# Fitting an antibody to a loop-rich face of IF-1

This site on translation initiation factor IF-1 poses a problem of mixed chemistry. Hydrophobic side chains on its strands and loops lie among charged residues and exposed backbone, so a binder has to cover the greasy parts without leaving buried polar groups unpaired.

The target sequence is: MKGNRKRKRKDITRENTRQESLESTKDSAIRVPGIALESLPGNLFTVELTENGHKVVAYLAGKMMKHKIWVLPGDQVTVELSPYDLSRGRIIWRKPEK

The starting antibody Fv is: VH: QVQLQQSGAELVRPGASVTLSCKASGYTSTDPFIHWVKQTPVHGLEWIGTILPSFDKTAYNQKFKGKAILTAGKSSSTAYMELRSLTSEDSAVYYCTGTSDGVDYWGQGTLVTVSA VL: DVVMTQTPLSLPVSLGDQASISCRSSQSLDDGYGDNDLHWYLQKPGQSPNLLIYKASNRASGVPDRFSGSGSGTDFTLKISRVEAEDLGVYFCSQGSVLPITFGGGTKLEIK

Predicted complex (target, then binder):
Amino acid sequence: MKGNRKRKRKDITRENTRQESLESTKDSAIRVPGIALESLPGNLFTVELTENGHKVVAYLAGKMMKHKIWVLPGDQVTVELSPYDLSRGRIIWRKPEK
Amino acid sequence: QVQLQQSGAELVRPGASVTLSCKASGYTSTDPFIHWVKQTPVHGLEWIGTILPSFDKTAYNQKFKGKAILTAGKSSSTAYMELRSLTSEDSAVYYCTGTSDGVDYWGQGTLVTVSA
Amino acid sequence: DVVMTQTPLSLPVSLGDQASISCRSSQSLDDGYGDNDLHWYLQKPGQSPNLLIYKASNRASGVPDRFSGSGSGTDFTLKISRVEAEDLGVYFCSQGSVLPITFGGGTKLEIK
Repeated sequence: MKGNRKRKRKDITRENTRQESLESTKDSAIRVPGIALESLPGNLFTVELTENGHKVVAYLAGKMMKHKIWVLPGDQVTVELSPYDLSRGRIIWRKPEK
Repeated sequence: QVQLQQSGAELVRPGASVTLSCKASGYTSTDPFIHWVKQTPVHGLEWIGTILPSFDKTAYNQKFKGKAILTAGKSSSTAYMELRSLTSEDSAVYYCTGTSDGVDYWGQGTLVTVSA
Repeated sequence: DVVMTQTPLSLPVSLGDQASISCRSSQSLDDGYGDNDLHWYLQKPGQSPNLLIYKASNRASGVPDRFSGSGSGTDFTLKISRVEAEDLGVYFCSQGSVLPITFGGGTKLEIK
């Protein structure tokens, strides 16, 4: 009796999209698109930034964890970069599944 | 060793615009964040915005959106900040600052004086 | 925006004294990596700010070990175990947890 990670993920597209839209209109954060590559221990992820291929280590934003929005390899995400460390970031959005 | 060299002091009239520069040298691998900070006696240190030249990305403090425009020269390792529609409230020392390998570097500051 | 509140605003000392400066943030500065994105700077007279302490407790390169930082969450402290003349100036805390980056109002360390 093995857990199946293929079960359909919760889709809260309206809330997720509205949150991202509000934050993007502030222009107060540096946010870049990326692709999740792999999970790391401690709820971290390696993310490749799509604009230049740079790789960062990112964690899920607390709101995503609160709403049980999971990230898997291959997911398109938005990463908010750390102001003091370009190699670190926070995943604040995941592109919803169809 | 990283160094940030800022352009010289500016004396300007209200309503004009001015562009400040910040030339970076000594970075060994990747372009850093370049942050711009305003300092006045009344308000202390205020973050204006940040540019990541290699990503062509900027972020602004809402207080300075529309006042400041951040750009960078691709080949010159120089960040620029344009201050528009100057008023006496814009008189300040403006710093650029960046981080490389866990070490913060600050430019020497540029004094902007807005005077009729 | 995260509000950074520093106390005291002015801290007169004699050389050789211990000094302690407080910084309080309006929200937790704990990041998702187990660090606190709270940083301390010293601006000596006529100079740019220079980094002293990053991520609450780590001394920047070349900073003497008489400087120490502590705290987590919302309450942070910078201590100087034995004040020297080169330590005089204005101390600022700042947070880098999220943009906009915000600074404390400063603490002037001066000879009484």

Numbering runs sequentially along each chain and follows no antibody scheme. All structures and binding effects here are computed rather than measured, and may be mistaken.

## 1. Light-chain K55->E

Light-chain K55, in CDR-L2, sits close to the like charge of target R88. Relative to the running best, here the starting design, K55->E makes the predicted interaction weaker.

The variant has no reliable pose to inspect. Target D85 is also nearby, so reversing the charge may just exchange one repulsion for another.

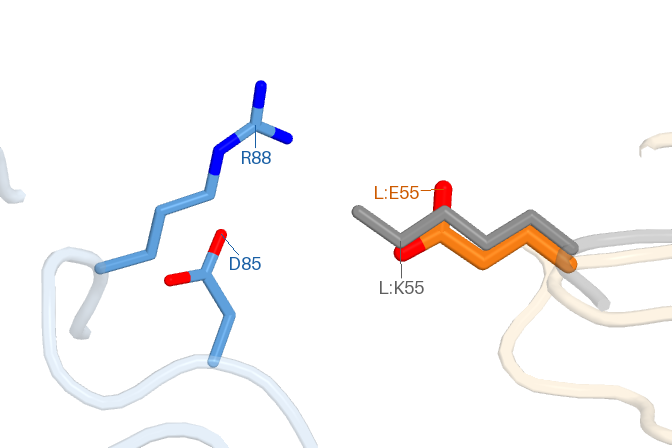
Light-chain K55->E overlaid on the earlier pose, with the old side chain gray, the new one orange, and target D85 and R88 blue. Throughout, dashed lines are the polar contacts of just the one model drawn; a bond that most other predictions lack is treated as absent in the text.

## 2. Heavy-chain T50->V + light-chain G32->S

Heavy-chain T50 in CDR-H2 rests against target I30, while light-chain G32 in CDR-L1 grazes target L44 and Y59. For this variant, the modelled strength of binding persists at about the same level, and neither mutation is kept.

The valine still meets I30 and the serine settles against Y59, but light-chain Y33 loses touch with target V57. Small gains and losses may cancel.

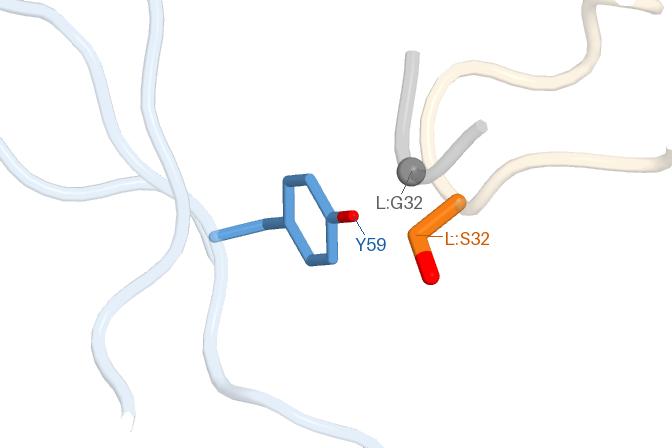
Light-chain G32->S beside target Y59.

## 3. Light-chain I101->T

Light-chain I101 in CDR-L3 leans on target P83. Swap in I101->T and the antibody is predicted to bind much like the running best, which stays in place.

The threonine contacts target Y84 instead. Light-chain S94 loses its hydrogen bond to Y84 while light-chain D31 gains a salt bridge to target R88, which looks like an even trade.

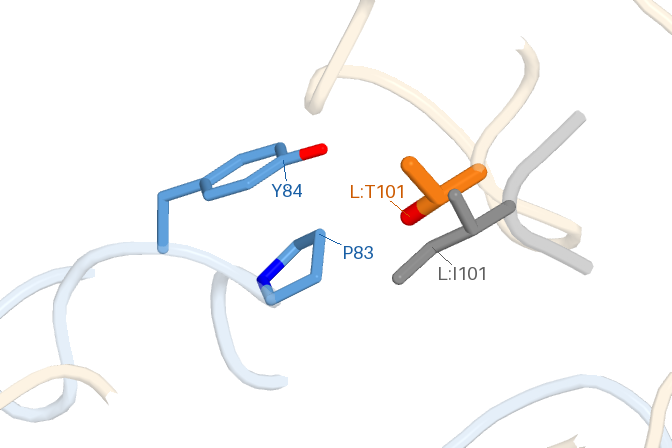
Light-chain I101->T with target P83 and Y84.

## 4. Heavy-chain F55->N

Heavy-chain F55 in CDR-H2 covers target V32, L49 and N52. The F55->N change hurts predicted binding and is dropped.

No dependable pose emerges, but a short polar amide is presumably a poor cover for valine and leucine.

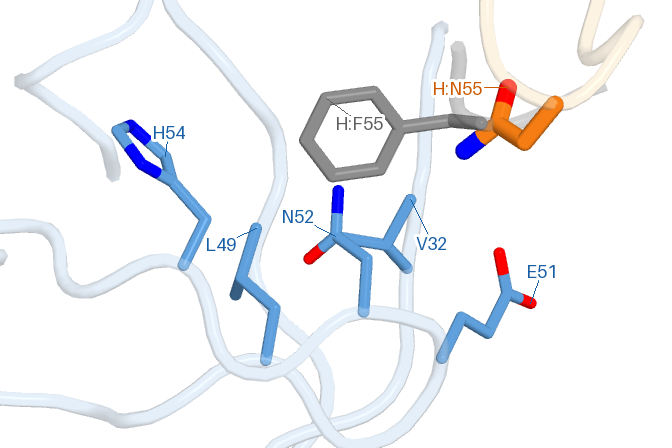
Heavy-chain F55->N overlaid on the earlier pose, near target V32, L49 and N52.

## 5. Heavy-chain L52->F

Heavy-chain L52, also in CDR-H2, lies against target I30 and L86. In the modelled complex, L52->F is an affinity-reducing change, so leucine stays.

The new contacts are uncertain. Since both side chains are hydrophobic, I suspect shape: a larger, rigid ring may not fit where a branched chain does.

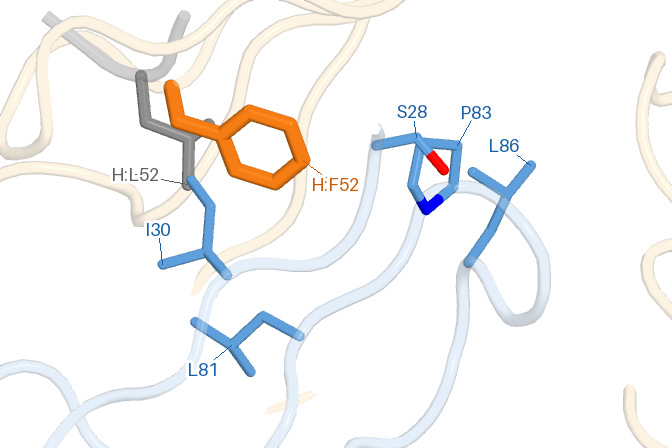
Heavy-chain L52->F among target I30, P83 and L86.

## 6. Heavy-chain F55->Q

We return to the heavy-chain ring over target V32, L49 and N52. Bearing F55->Q, the antibody is expected to bind less strongly, and the starting design remains the running best.

Again the pose is unresolved. Glutamine reaches farther than asparagine yet also loses, which points to polarity more than length.

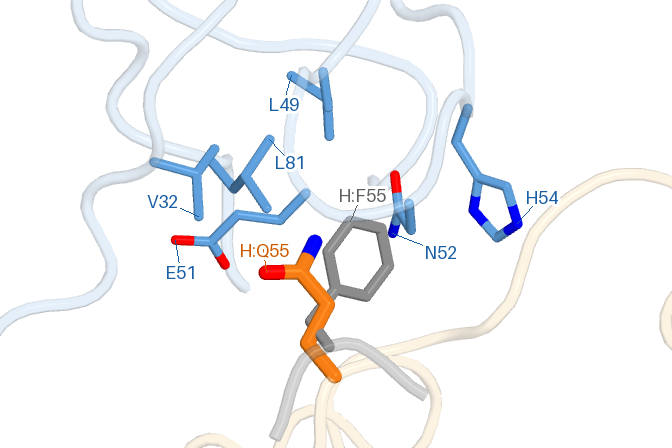
Heavy-chain F55->Q facing target V32, L49 and N52.

## 7. Heavy-chain H35->D + light-chain G32->E

Heavy-chain H35 in CDR-H1 touches target P83 and hydrogen-bonds to its backbone, while light-chain G32 only brushes target L44 and Y59. Relative to the running best, the pair weakens the computed interaction and is set aside.

The variant cannot be placed reliably. Aspartate probably forfeits the backbone bond, and glutamate adds bulk and charge where there was no side chain; either could be responsible.

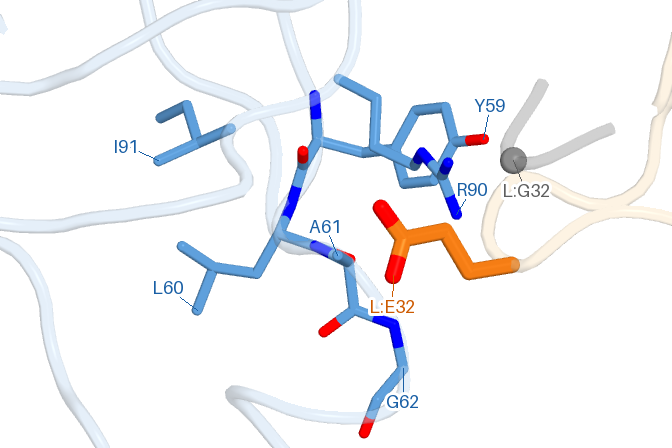
Light-chain G32->E overlaid on the earlier pose, near target Y59 and R90.

## 8. Light-chain Y33->F

Light-chain Y33 in CDR-L1 nestles among target L44, V57, Y59 and R88, hydrogen-bonding to the backbone of target V57 and G89. For the Y33->F variant, the predicted strength of binding grows, making it the running best.

Phenylalanine gives up the hydrogen bonds, keeps the packing and adds target A58. The hydroxyl's bonds may not have repaid the cost of stripping away its water, and the bare ring may seat more snugly.

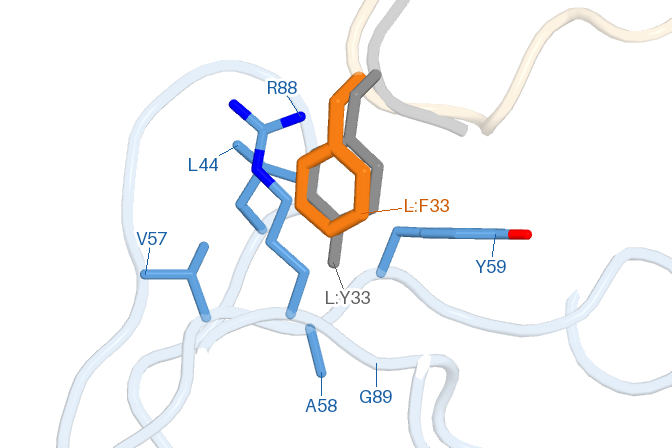
Light-chain Y33->F among target L44, V57, A58, Y59, R88 and G89.

## 9. Heavy-chain F33->M + light-chain F33->E

Heavy-chain F33 in CDR-H1 spans target I30, L81, S82, P83 and L86, and light-chain F33 occupies the niche just described. Swap in both mutations and the antibody ends up a far weaker binder in the prediction, so both rings stay.

There is no trustworthy pose. Burying a carboxylate beside target L44 and V57 should be costly, and methionine lacks a ring's broad face, but the two effects cannot be separated.

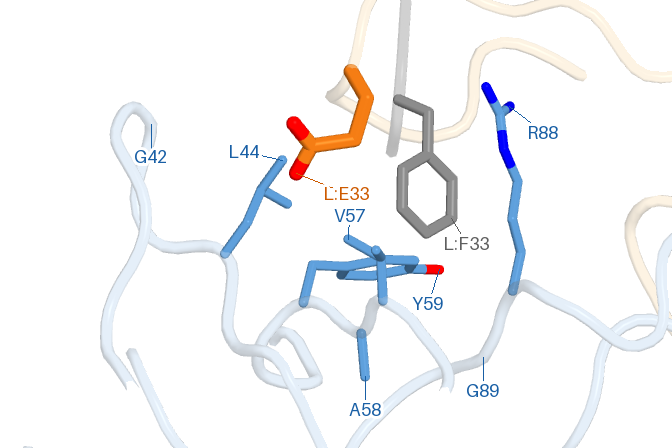
Light-chain F33->E overlaid on the earlier pose, among target L44, V57, Y59 and R88.

## 10. Heavy-chain T50->Y + heavy-chain A59->Y + light-chain H39->F

In CDR-H2, heavy-chain T50 now just skims target I30, and heavy-chain A59 lies along target S28, A29 and I30. Light-chain H39 in CDR-L1 meets target Y84. The combined change hurts modelled binding and is discarded.

With the geometry unsettled, I can only suggest that two tyrosines crowd the stretch around I30. Losing the histidine could matter too.

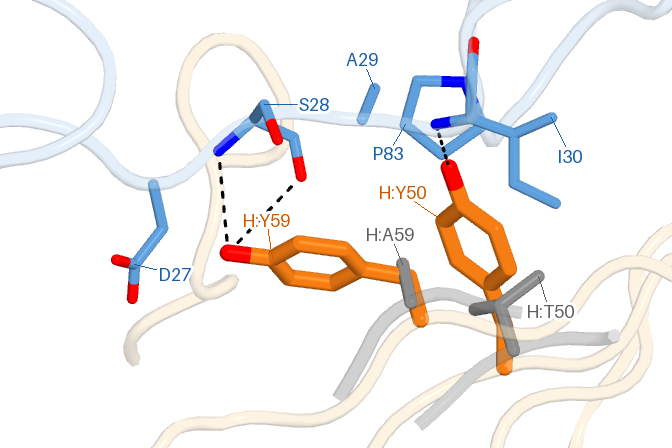
Heavy-chain A59->Y + T50->Y beside target D27, S28, A29, I30 and P83.

## 11. Heavy-chain F55->L + heavy-chain A59->R

In the running best, heavy-chain F55 contacts target V32, L49, E51 and N52, and heavy-chain A59 still lines target S28 to I30. For the complex, this pair is predicted to be a strongly affinity-enhancing change, and both mutations carry forward.

The arginine hydrogen-bonds to the backbone of target K26 and A29 and lies against target D27, while the leucine retains V32 and N52. Elsewhere, heavy-chain D31 reaches target H54, heavy-chain K57 forms a salt bridge with E51, and heavy-chain Y60 makes a backbone hydrogen bond to D27. Heavy-chain F33 lets go of target I30, L81 and S82.

Arginine's long reach and hydrogen-bond donors plausibly suit exposed backbone, while leucine preserves the hydrophobic character that the amides lacked. Neither is tested alone, so the credit belongs to the pair.

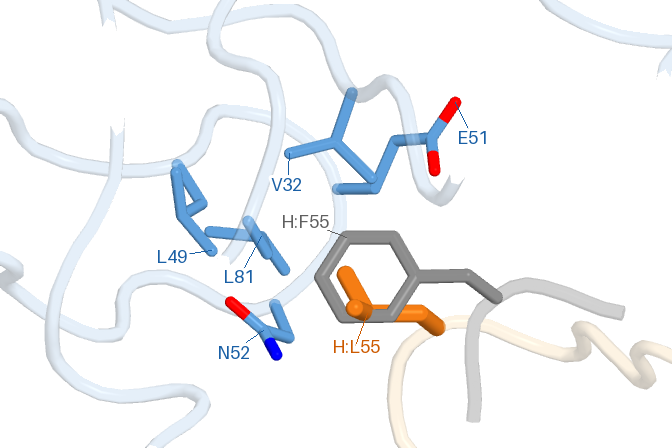
Heavy-chain F55->L with target V32, L49, E51 and N52.

## 12. Heavy-chain H35->P + light-chain Y54->F

Heavy-chain H35 holds its hydrogen bond to the target P83 backbone, and light-chain Y54, a framework residue, makes glancing contact with target Y84. Bearing these substitutions, the antibody is computed to bind far less strongly, and neither is retained.

No clear pose results. Proline cannot donate that bond and may distort the local backbone, though a cost from the missing tyrosine hydroxyl cannot be excluded.

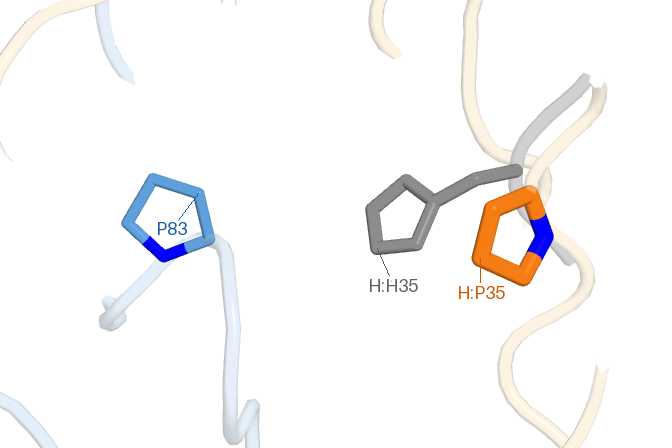
Heavy-chain H35->P overlaid on the earlier pose, beside target P83.

## 13. Heavy-chain D31->F + heavy-chain L55->T + light-chain G32->A

Heavy-chain D31 in CDR-H1 touches target H54, heavy-chain L55 covers target V32 and N52, and light-chain G32 grazes target Y59. Relative to the running best, these mutations make the predicted interaction much weaker, and all are dropped.

The contacts cannot be assigned. A cost from small, polar threonine would fit the earlier amide results at that position, but the other mutations may contribute.

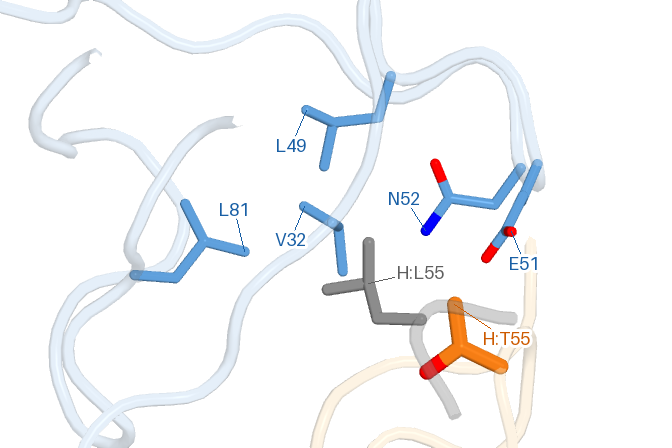
Heavy-chain L55->T near target V32, L49 and N52.

## 14. Heavy-chain T99->A

Heavy-chain T99 in CDR-H3 hydrogen-bonds to the backbone of target Y84. For the T99->A variant, the expected strength of binding shrinks, so threonine stays.

Alanine still touches Y84, but the bond is gone, as are those from heavy-chain D104 to Y84 and heavy-chain Y60 to target D27. New packing elsewhere, including light-chain Y54 on Y84, apparently cannot replace this polar network.

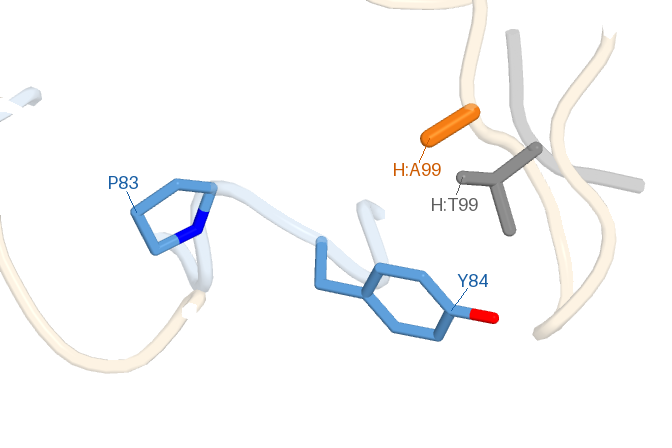
Heavy-chain T99->A with target P83 and Y84.

## 15. Heavy-chain D31->N + heavy-chain P32->V + light-chain G96->V

Heavy-chain D31 rests on target H54, and its CDR-H1 neighbor P32 has no lasting target contact. Light-chain G96 in CDR-L3 shares a backbone hydrogen bond with target Y84. Swap in all three and the antibody ends up a stronger predicted binder, becoming the running best.

The asparagine hydrogen-bonds to target N52 and H54, heavy-chain V32 brushes target L86, and light-chain V96 trades the backbone bond for packing against Y84. Heavy-chain F33 regains target I30 and P83, and heavy-chain H35 meets Y84, although CDR-H2 sheds some contacts with target I30, V32 and N52. An amide that both donates and accepts hydrogen bonds, together with a closer fit around Y84, could explain the gain, but no mutation is isolated.

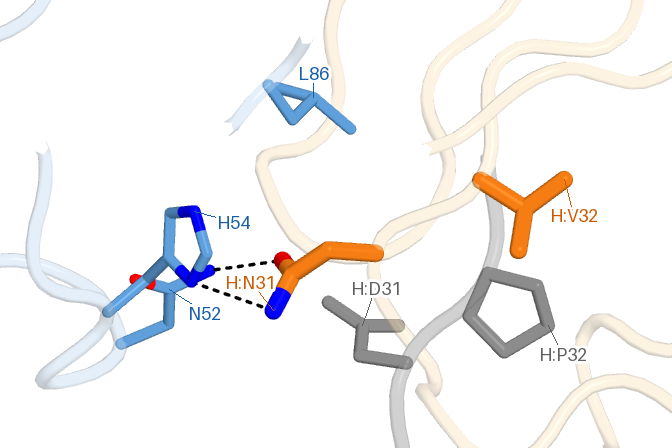
Heavy-chain D31->N + P32->V with target N52, H54 and L86.

## What this target asks of a binder

The overall best is the round 15 design, predicted to bind far more strongly than the start. It carries heavy-chain D31->N + P32->V + F55->L + A59->R and light-chain Y33->F + G96->V.

Its sequence is: VH: QVQLQQSGAELVRPGASVTLSCKASGYTSTNVFIHWVKQTPVHGLEWIGTILPSLDKTRYNQKFKGKAILTAGKSSSTAYMELRSLTSEDSAVYYCTGTSDGVDYWGQGTLVTVSA VL: DVVMTQTPLSLPVSLGDQASISCRSSQSLDDGFGDNDLHWYLQKPGQSPNLLIYKASNRASGVPDRFSGSGSGTDFTLKISRVEAEDLGVYFCSQVSVLPITFGGGTKLEIK

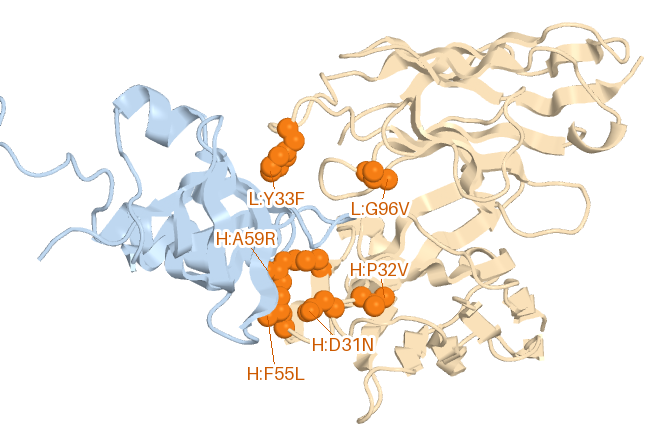
The final complex, with the target pale blue, the binder pale orange and side chains that differ from the start as orange spheres.

The predictions favor a close grip on the target loop from P83 to L86. Heavy-chain H35, T99, S100 and G102 hydrogen-bond to its backbone, and heavy-chain D104 to Y84. Heavy-chain F33 and L52 and light-chain V96, L99 and I101 supply the hydrophobic packing.

On one flank, they favor a plain aromatic ring at light-chain 33 against target L44 and V57 to Y59, with light-chain D31 and D35 pairing with target R88. On the other, the favored combinations place a hydrophobic residue at heavy-chain 55, an amide at heavy-chain 31 for target N52 and H54, and arginine at heavy-chain 59 for the backbone around target A29.

They argue against polar residues at heavy-chain 55, a ring at heavy-chain 52, alanine at heavy-chain 99, and an acid at light-chain 55, whose lysine pairs with target D85 in the final model. Less certainly, since the mutations come in groups, they also discourage replacing heavy-chain H35, crowding target I30 with tyrosines, or putting a charge at light-chain 33.